Fitting a helical minibinder to a glycine-rich loop

How can a binder grip a surface with so few side chains? This site, on a DUF6966 domain-containing protein from Gammaproteobacteria, is largely loop. Its glycines offer little besides backbone, and greasy, polar and charged residues lie close together around them. All structures and binding outcomes here are computed predictions, with no laboratory measurement behind them.

Target sequence: MGPKTTELVNELEGCASFLRECSEVKWAYWLEKSASLLRSGQISGIDHYKGAFGGMGSINDLVLHPINGHTIKETEINSANEKLKVYFSTIDQLAEEVTKHAVFNE

Starting binder, 85 residues: DEAAIEEVFEILVAALKRVLGRPPSPSQREAVRERVREAWRVERERARARGAGGDGRFTSASFLRKFRKYFPRILLKLAYTFRNE

Folding the sequences together gives this model.
Amino acid sequence: MGPKTTELVNELEGCASFLRECSEVKWAYWLEKSASLLRSGQISGIDHYKGAFGGMGSINDLVLHPINGHTIKETEINSANEKLKVYFSTIDQLAEEVTKHAVFNE
Amino acid sequence: DEAAIEEVFEILVAALKRVLGRPPSPSQREAVRERVREAWRVERERARARGAGGDGRFTSASFLRKFRKYFPRILLKLAYTFRNE
Repeated sequence: MGPKTTELVNELEGCASFLRECSEVKWAYWLEKSASLLRSGQISGIDHYKGAFGGMGSINDLVLHPINGHTIKETEINSANEKLKVYFSTIDQLAEEVTKHAVFNE
Repeated sequence: DEAAIEEVFEILVAALKRVLGRPPSPSQREAVRERVREAWRVERERARARGAGGDGRFTSASFLRKFRKYFPRILLKLAYTFRNE
């Protein structure tokens, strides 16, 4: 794996670990699958990640919150959701960089 | 397509007004519209991909059925977002 792909995998796995700490198992598993595909040399791991977004009931509609069963203190709800947003921003940027590199070198 | 998007938009705005105790601001209304348009584009594209290799039927009716299924989650996310603005 190139350096940017390694960074992307690390961010996906970090985000998944964070989601598991919050008891958000479903989306953690989804992100782990994206990371696994990329570790196996399959660029389709990026397409899998992107598949989490946009549609109805997608990760876009996720709120990390005790009412949703997440293991988060009331005082930490806003910071947890901001942390998740930052993860997505970073992963999006890295995914774009990896995609551009792959297209350019085909 | 625009009619279904507008219907979902109006339902969400009305529900947000009730939940928040105030109407969404103009920028918040635009954010709702953008989210609905994004959902429309993604669901249509996924249906077209399935149609190329399977039975992928995308209609205004199917979009509205899926919206009704996920309405509580979509509403909660928007309400949470706007309450913190």

Each variant is made from, and compared with, the working design, meaning the best so far. Substitutions are always in the binder, and the residues they touch belong to the target.

1. Binder Ile74, in helix 3, packs against target Met56 and Asp61. Does I74N strengthen the predicted hold on the target? Result: No, it becomes much weaker, and the model finds no reliable arrangement of the complex. A polar amide may sit poorly beside the methionine, though there are no dependable contacts to confirm this.

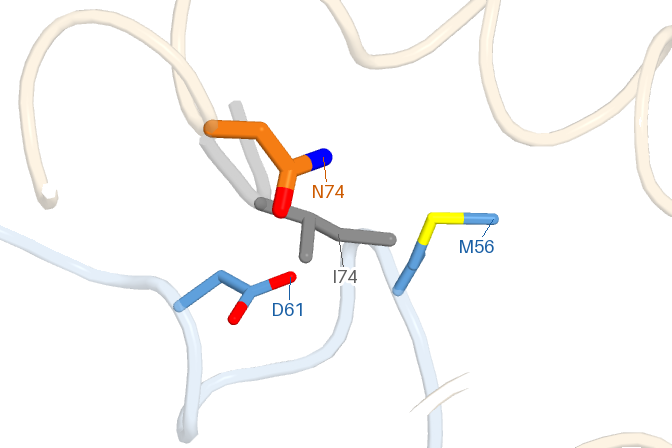
I74N beside target Met56 and Asp61, with the old side chain gray, the new one orange and target residues blue. Each close-up shows one of several predicted models, with close polar atoms joined by dashes; only those that persist from model to model count as bonds in the text.

2. Binder Tyr70, in helix 3, rests on target Met56 and Gly57, and Ile74 on Met56 and Asp61. What consequence does Y70H+I74S have for predicted binding? Result: Essentially none, so the working design stays. His70 keeps both contacts, while Ser74 trades packing for a hydrogen bond to Asp61. Binder Arg73 also loses its proximity to the like-charged target Lys26. These changes may offset the lost packing, and position 74 evidently need not always be hydrophobic.

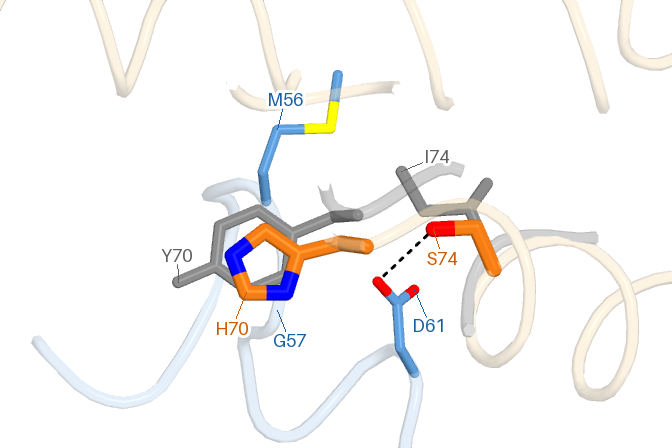
Y70H+I74S with target Met56, Gly57 and Asp61.

3. In helix 2, binder Arg33 has no lasting target contact, while Arg46 hydrogen-bonds to the backbone of target Gly51 and Phe53. Is R33L+R46L a predicted gain, a loss or neutral? Result: A gain, and this becomes the working design. Neither leucine holds a contact with the target, so the interface does not explain the improvement, and neither substitution can be credited alone.

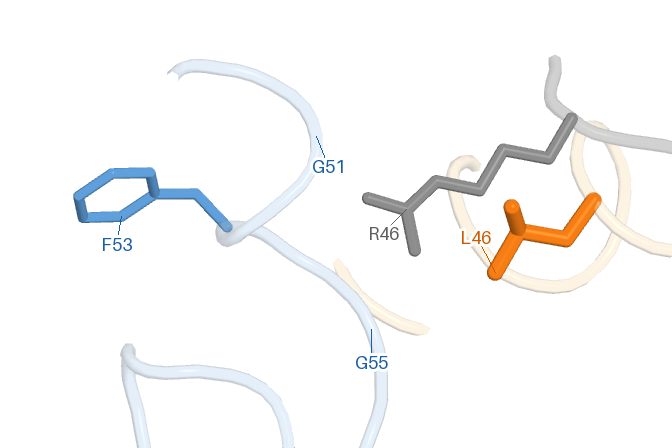
R46L with target Gly51, Phe53 and Gly55.

4. Binder Arg35, in helix 2, hydrogen-bonds to the backbone of target Gly54 and Gly55, packs on Asn60 and forms a salt bridge with Asp61. Lys66, in helix 3, lies against Met56, and Val13, in helix 1, makes no steady contact. How should V13A+R35K+K66R affect complex formation? Result: It is predicted to be strongly disfavoured. Arg66 gains a hydrogen bond to the Met56 backbone, but Lys35 keeps only the salt bridge, and binder Glu38 and Lys77 each lose a contact. Lysine probably cannot match the several bonds that arginine's broad guanidinium group donates at once.

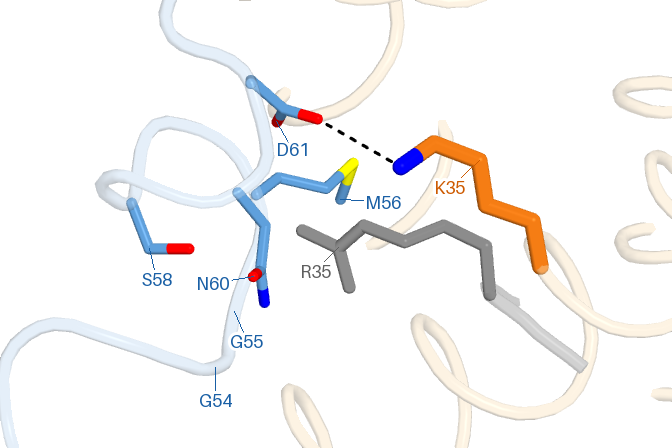
R35K with target Gly54, Gly55, Asn60 and Asp61.

5. Binder Arg35 links the target's glycines to Asp61, Glu43 in helix 2 packs on Met56 and hydrogen-bonds to its backbone, and Ile74 also touches Met56. Where does R35Y+E43W+I74F stand against the working design in predicted binding? Result: Far behind, with no trustworthy binding mode. Three aromatic rings may crowd the loop while removing polar bonds, but their effects cannot be separated.

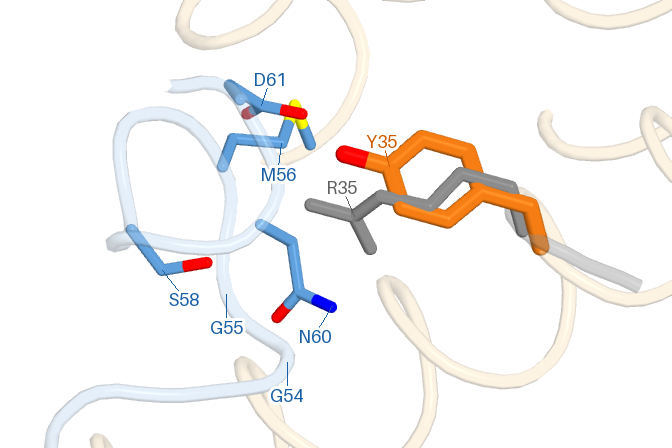
R35Y, with the variant laid onto the earlier design's pose, near target Gly54, Gly55 and Asp61.

6. Binder Val42, in helix 2, packs on target Gly54 and Gly55, the same glycines that Arg35 hydrogen-bonds to. Does R35Q+V42T tighten the modelled binding? Result: No, it weakens greatly. Gln35 holds no steady contact, Thr42 only grazes the glycines, and binder Glu38 and Lys77 lose contacts too. Shorter and uncharged, glutamine seems unable to span the loop as arginine does, and the more polar threonine may add to the loss.

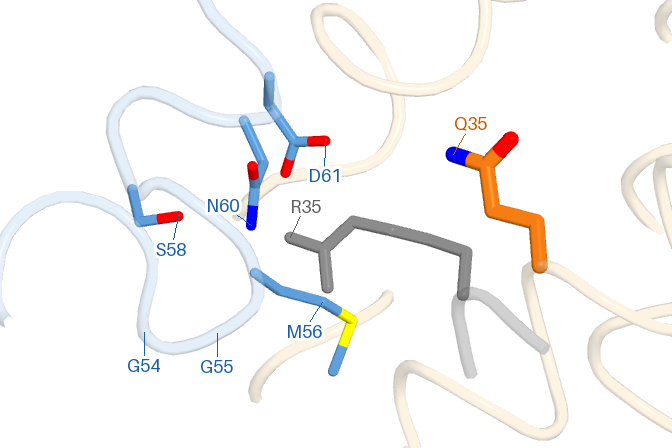
R35Q with target Gly54, Gly55, Asn60 and Asp61.

7. Binder Lys66 and Tyr70 both lie against target Met56, and Tyr70 also covers Gly57. What does K66F+Y70H do to predicted binding? Result: It becomes far weaker, and the complex cannot be modelled with confidence. His70 is tolerated in variant 2, so suspicion falls on the rigid phenylalanine replacing a flexible lysine, although His70 has different neighbours there.

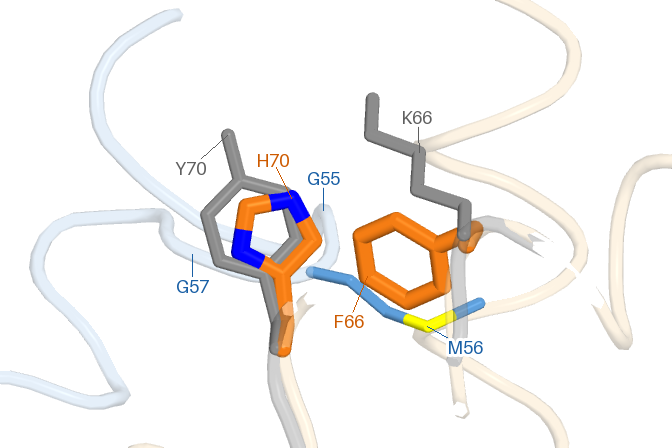
K66F+Y70H, with the variant laid onto the earlier design's pose, near target Gly55, Met56 and Gly57.

8. In helix 3, binder Phe63 packs on target Met56, and Leu76 brushes Val63, Ile67 and Asn68. Lys77 lies along Asn60, Asp61 and Val63 and hydrogen-bonds to the Leu62 backbone. Does F63A+L76Y+K77W count as a predicted gain, a loss or neutral? Result: A large loss, with no dependable placement of the binder. Alanine would remove cover from the methionine, and tryptophan a positive charge near the aspartate; either could matter, as could the added tyrosine.

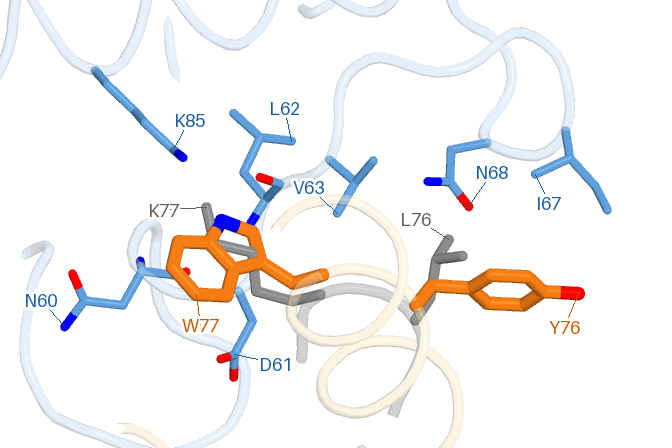
L76Y+K77W with target Asn60, Asp61, Leu62, Val63, Ile67 and Asn68.

9. Binder Tyr70 covers target Met56 and Gly57, while Tyr80, further along helix 3, packs on Val63 and Asn81 and hydrogen-bonds to Asn78. What is expected of complex formation with Y70I+Y80L? Result: It is predicted to be heavily disfavoured. Ile70 keeps its contacts, but Leu80 only skims Val63 and His65. Binder Leu76 picks up His65, and Lys77 exchanges its packing on Asn60 and Asp61 for a bond to the Asn60 backbone. Losing the polar ring at position 80 plausibly unsettles this end of the interface.

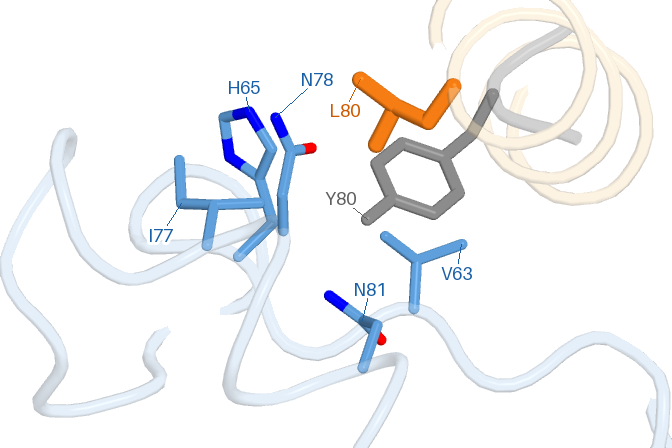
Y80L with target Val63, His65, Asn78 and Asn81.

10. Binder Glu38, in helix 2, packs on target Gly54, Lys77 runs along the loop from Asn60 to Val63, and Tyr80 meets Val63, Asn78 and Asn81. Where does E38D+K77R+Y80H place in predicted binding? Result: Far behind the working design. Arg77 keeps the lysine's contacts, and His80 touches the same three residues without the hydrogen bond. The shorter Asp38 hardly reaches Gly54, and binder Arg35 leaves Asn60. These modest changes do not clearly explain so large a drop.

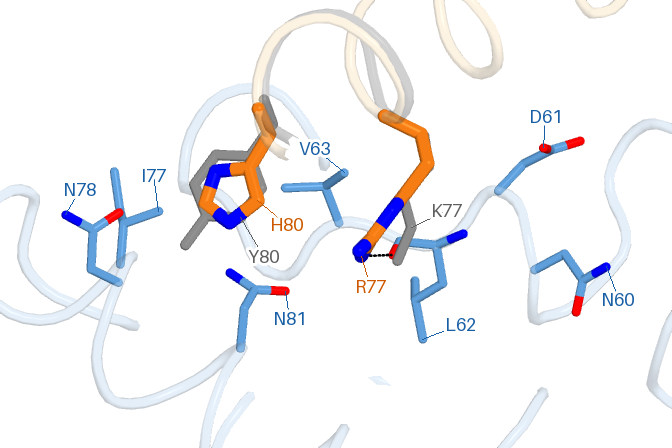
K77R+Y80H with target Asp61, Leu62, Val63, Asn78 and Asn81.

11. Binder Glu43 packs on target Met56 and hydrogen-bonds to its backbone. Does E43D strengthen predicted binding? Result: Yes, and it joins the working design. Asp43 keeps the hydrogen bond and packs on Gly55 instead, while binder Ala39 gains contact with Met56 and Lys77 loses Asn60. A side chain one carbon shorter probably lets helix 2 settle closer to the loop.

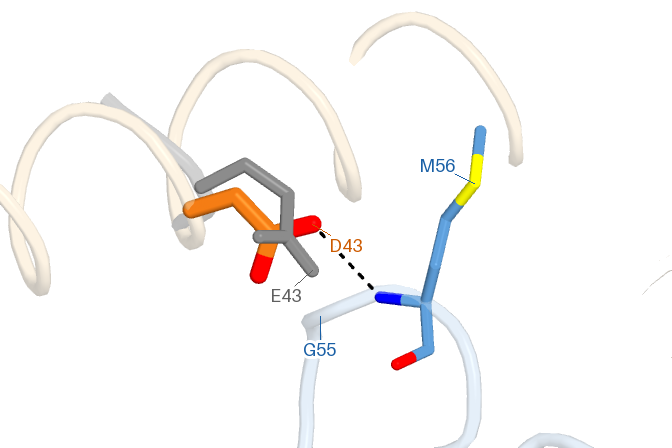
E43D with target Gly55 and Met56.

12. Binder Tyr80 now packs on target Val63, Ile77 and Asn81 and hydrogen-bonds to Asn78. What consequence does Y80H alone have for modelled binding? Result: Little or none, and the working design keeps its tyrosine. His80 packs on just Val63 and Asn78. A smaller polar ring apparently suffices, which suggests that the other substitutions, or the combination, account for the drop in variant 10.

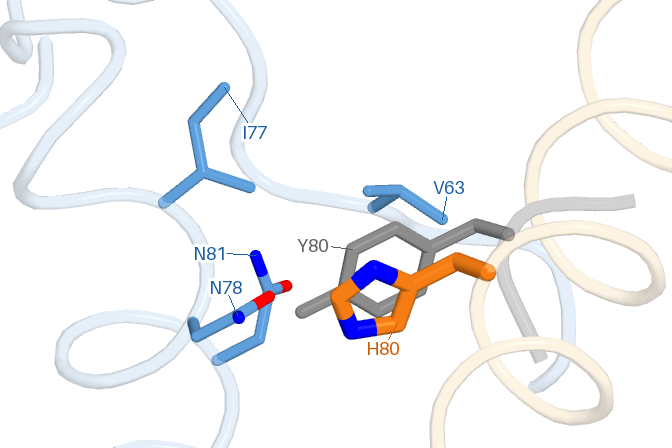
Y80H with target Val63, Ile77, Asn78 and Asn81.

13. Binder Arg35 now bonds to target Ser58 as well as the glycines and Asp61. Ala39 touches Met56, and Asp43 packs on Gly55 and bonds to the Met56 backbone. Is R35K+A39K+D43K predicted to be a gain, a loss or neutral? Result: A large loss. Lys39 stays on Met56 and forms a salt bridge with Asp61, but Lys35 and Lys43 make no lasting contact, and binder Ile74 leaves Asp61. A relocated salt bridge seems a poor exchange for the backbone hydrogen bonds.

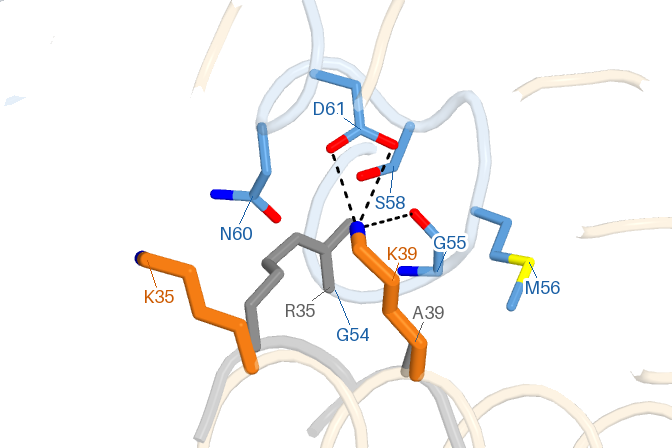
R35K+A39K with target Gly54, Gly55, Met56, Ser58 and Asp61.

14. Binder Arg35 contacts the target loop from Gly54 to Asp61, whereas Arg73, in helix 3, only grazes Asp61. How should R35Y+R73N affect complex formation? Result: The model strongly disfavours it. Asn73 remains marginal, and Tyr35 packs on and hydrogen-bonds to Asp61 alone. Binder Lys77 gains a bond to the Asn60 backbone, but Glu38, Ala39 and Ile74 each lose a contact. As in the other modelled replacements of Arg35, the glycine bonds vanish, which is the likely cost.

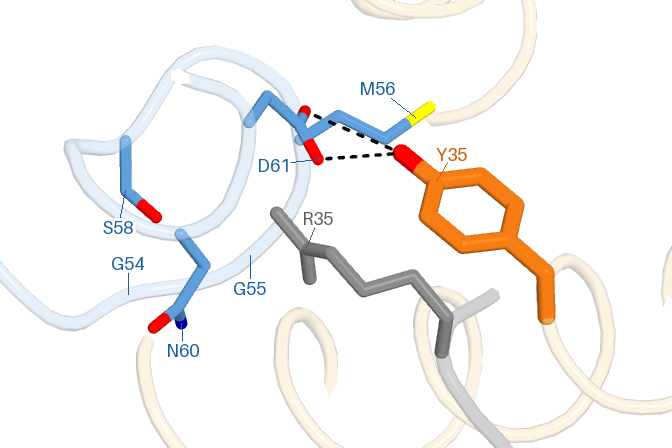
R35Y with target Gly54, Gly55, Ser58, Asn60 and Asp61.

15. In helix 3, binder Phe67 packs on target Met56, Arg73 grazes Asp61, and Leu76 lightly touches Val63, Ile67 and Asn68. Where does F67W+R73Y+L76Y stand in predicted binding? Result: Far behind the working design. Trp67 stays on Met56, Tyr73 remains marginal, and Tyr76 packs on Val63, His65 and Ile67, hydrogen-bonding to His65. Binder Lys77 also gains a bond to the Asn60 backbone. These additions do not explain the drop, though Ala39 losing Met56 hints that tryptophan disturbs the methionine's fit.

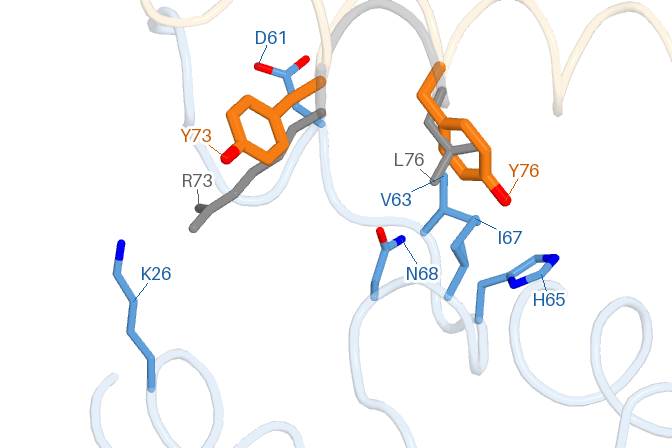
R73Y+L76Y with target Asp61, Val63, His65 and Ile67.

16. Binder Ile74 packs on both target Met56 and Asp61. Does I74K improve the predicted grip? Result: No, it is far weaker, and no credible complex emerges. Lysine could in principle pair with the aspartate, but its long, charged chain may not fit beside the methionine. Taken with the asparagine and serine variants, this suggests that exact shape matters along with polarity.

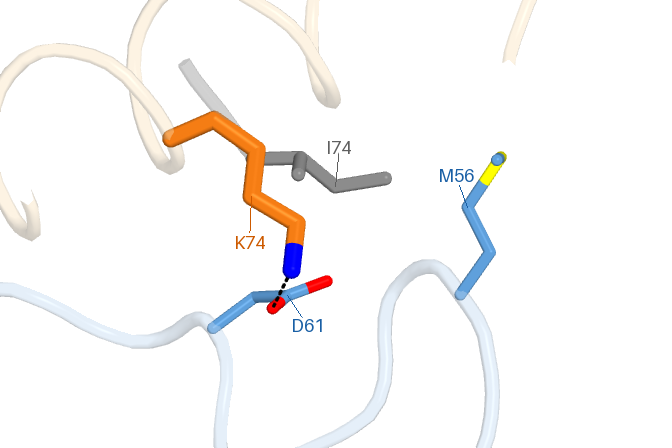
I74K with target Met56 and Asp61.

17. Binder Ile11, in helix 1, has no steady target contact, Ala39 touches target Met56, and Lys77 packs on Asp61 and Val63. What follows for predicted binding from I11T+A39K+K77L? Result: It falls steeply, and the binder's placement becomes uncertain. Lysine may crowd the methionine, leucine removes a charge near Asp61, and threonine might loosen the binder's fold; none is tested alone.

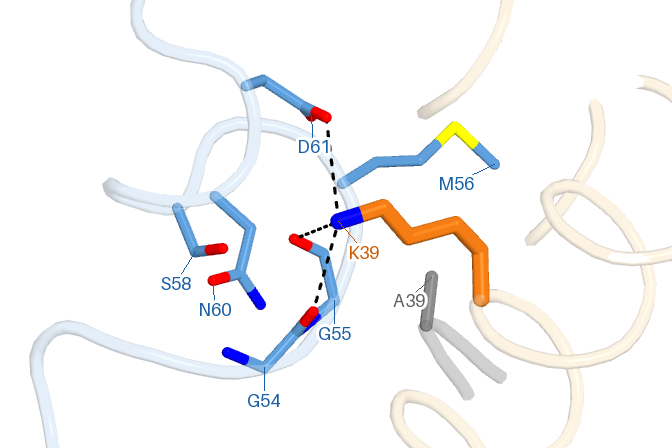
A39K with target Gly55, Met56 and Asp61.

18. Binder Phe9, in helix 1, and Leu46 have no steady target contact, while Tyr80 meets target Val63, Ile77, Asn78 and Asn81. Is F9Y+L46R+Y80H a predicted gain, a loss or neutral? Result: A gain, and it becomes the working design. Tyr9 makes no steady contact, His80 packs on Val63 and Asn78, and Arg46 regains its bonds to the Gly51 and Phe53 backbone while packing on Gly51. Since Y80H alone is neutral, those bonds are a tempting explanation. Yet variant 3 improves while losing them, so the credit stays with the combination.

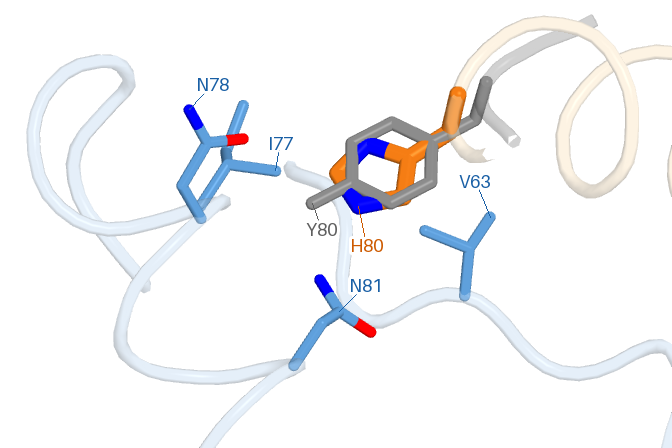
Y80H with target Val63, Ile77, Asn78 and Asn81.

Variant 18 is the best design overall, with a confidently modelled interface and far better predicted binding than the start. It carries F9Y+R33L+E43D+Y80H, with the original Arg46 restored.

Final binder: DEAAIEEVYEILVAALKRVLGRPPSPSQREAVLERVREAWRVDRERARARGAGGDGRFTSASFLRKFRKYFPRILLKLAHTFRNE

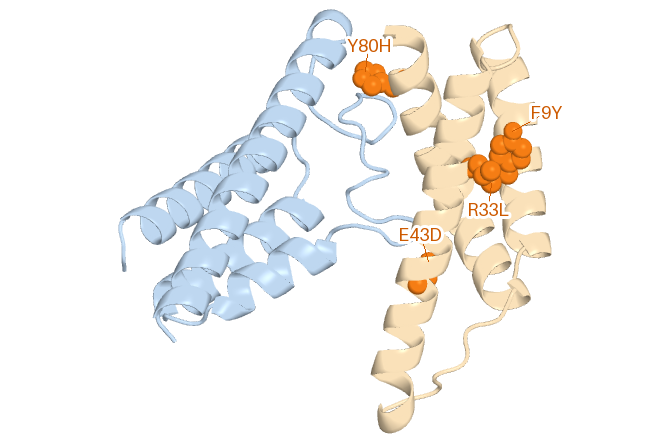
The final complex, with the target pale blue, the binder pale orange and side chains that differ from the start as orange spheres.

What does this target want? The predictions favour hydrogen bonds to its loop backbone. Binder Arg35 bonds to target Gly54, Gly55 and Ser58 while pairing with Asp61, and every variant replacing it fares much worse, although always alongside other substitutions. At position 43, the short aspartate bonding to the Met56 backbone is the one improvement shown in isolation. Binder Glu38 and Val42 lie against the glycines, while Arg46 adds backbone bonds of less certain value.

The predictions also favour a close, largely nonpolar enclosure for target Met56, made of binder Ala39, Phe63, Lys66, Phe67, Tyr70 and Ile74. Asparagine or lysine at position 74 is best avoided, though serine is tolerated together with His70. Further along, they favour keeping binder Lys77 beside target Asp61 and Leu62, and a polar ring, tyrosine or histidine, at position 80 against target Val63 and Asn78. Variants that add bulkier rings or extra lysines around the loop consistently do poorly in the models, even when they create new contacts.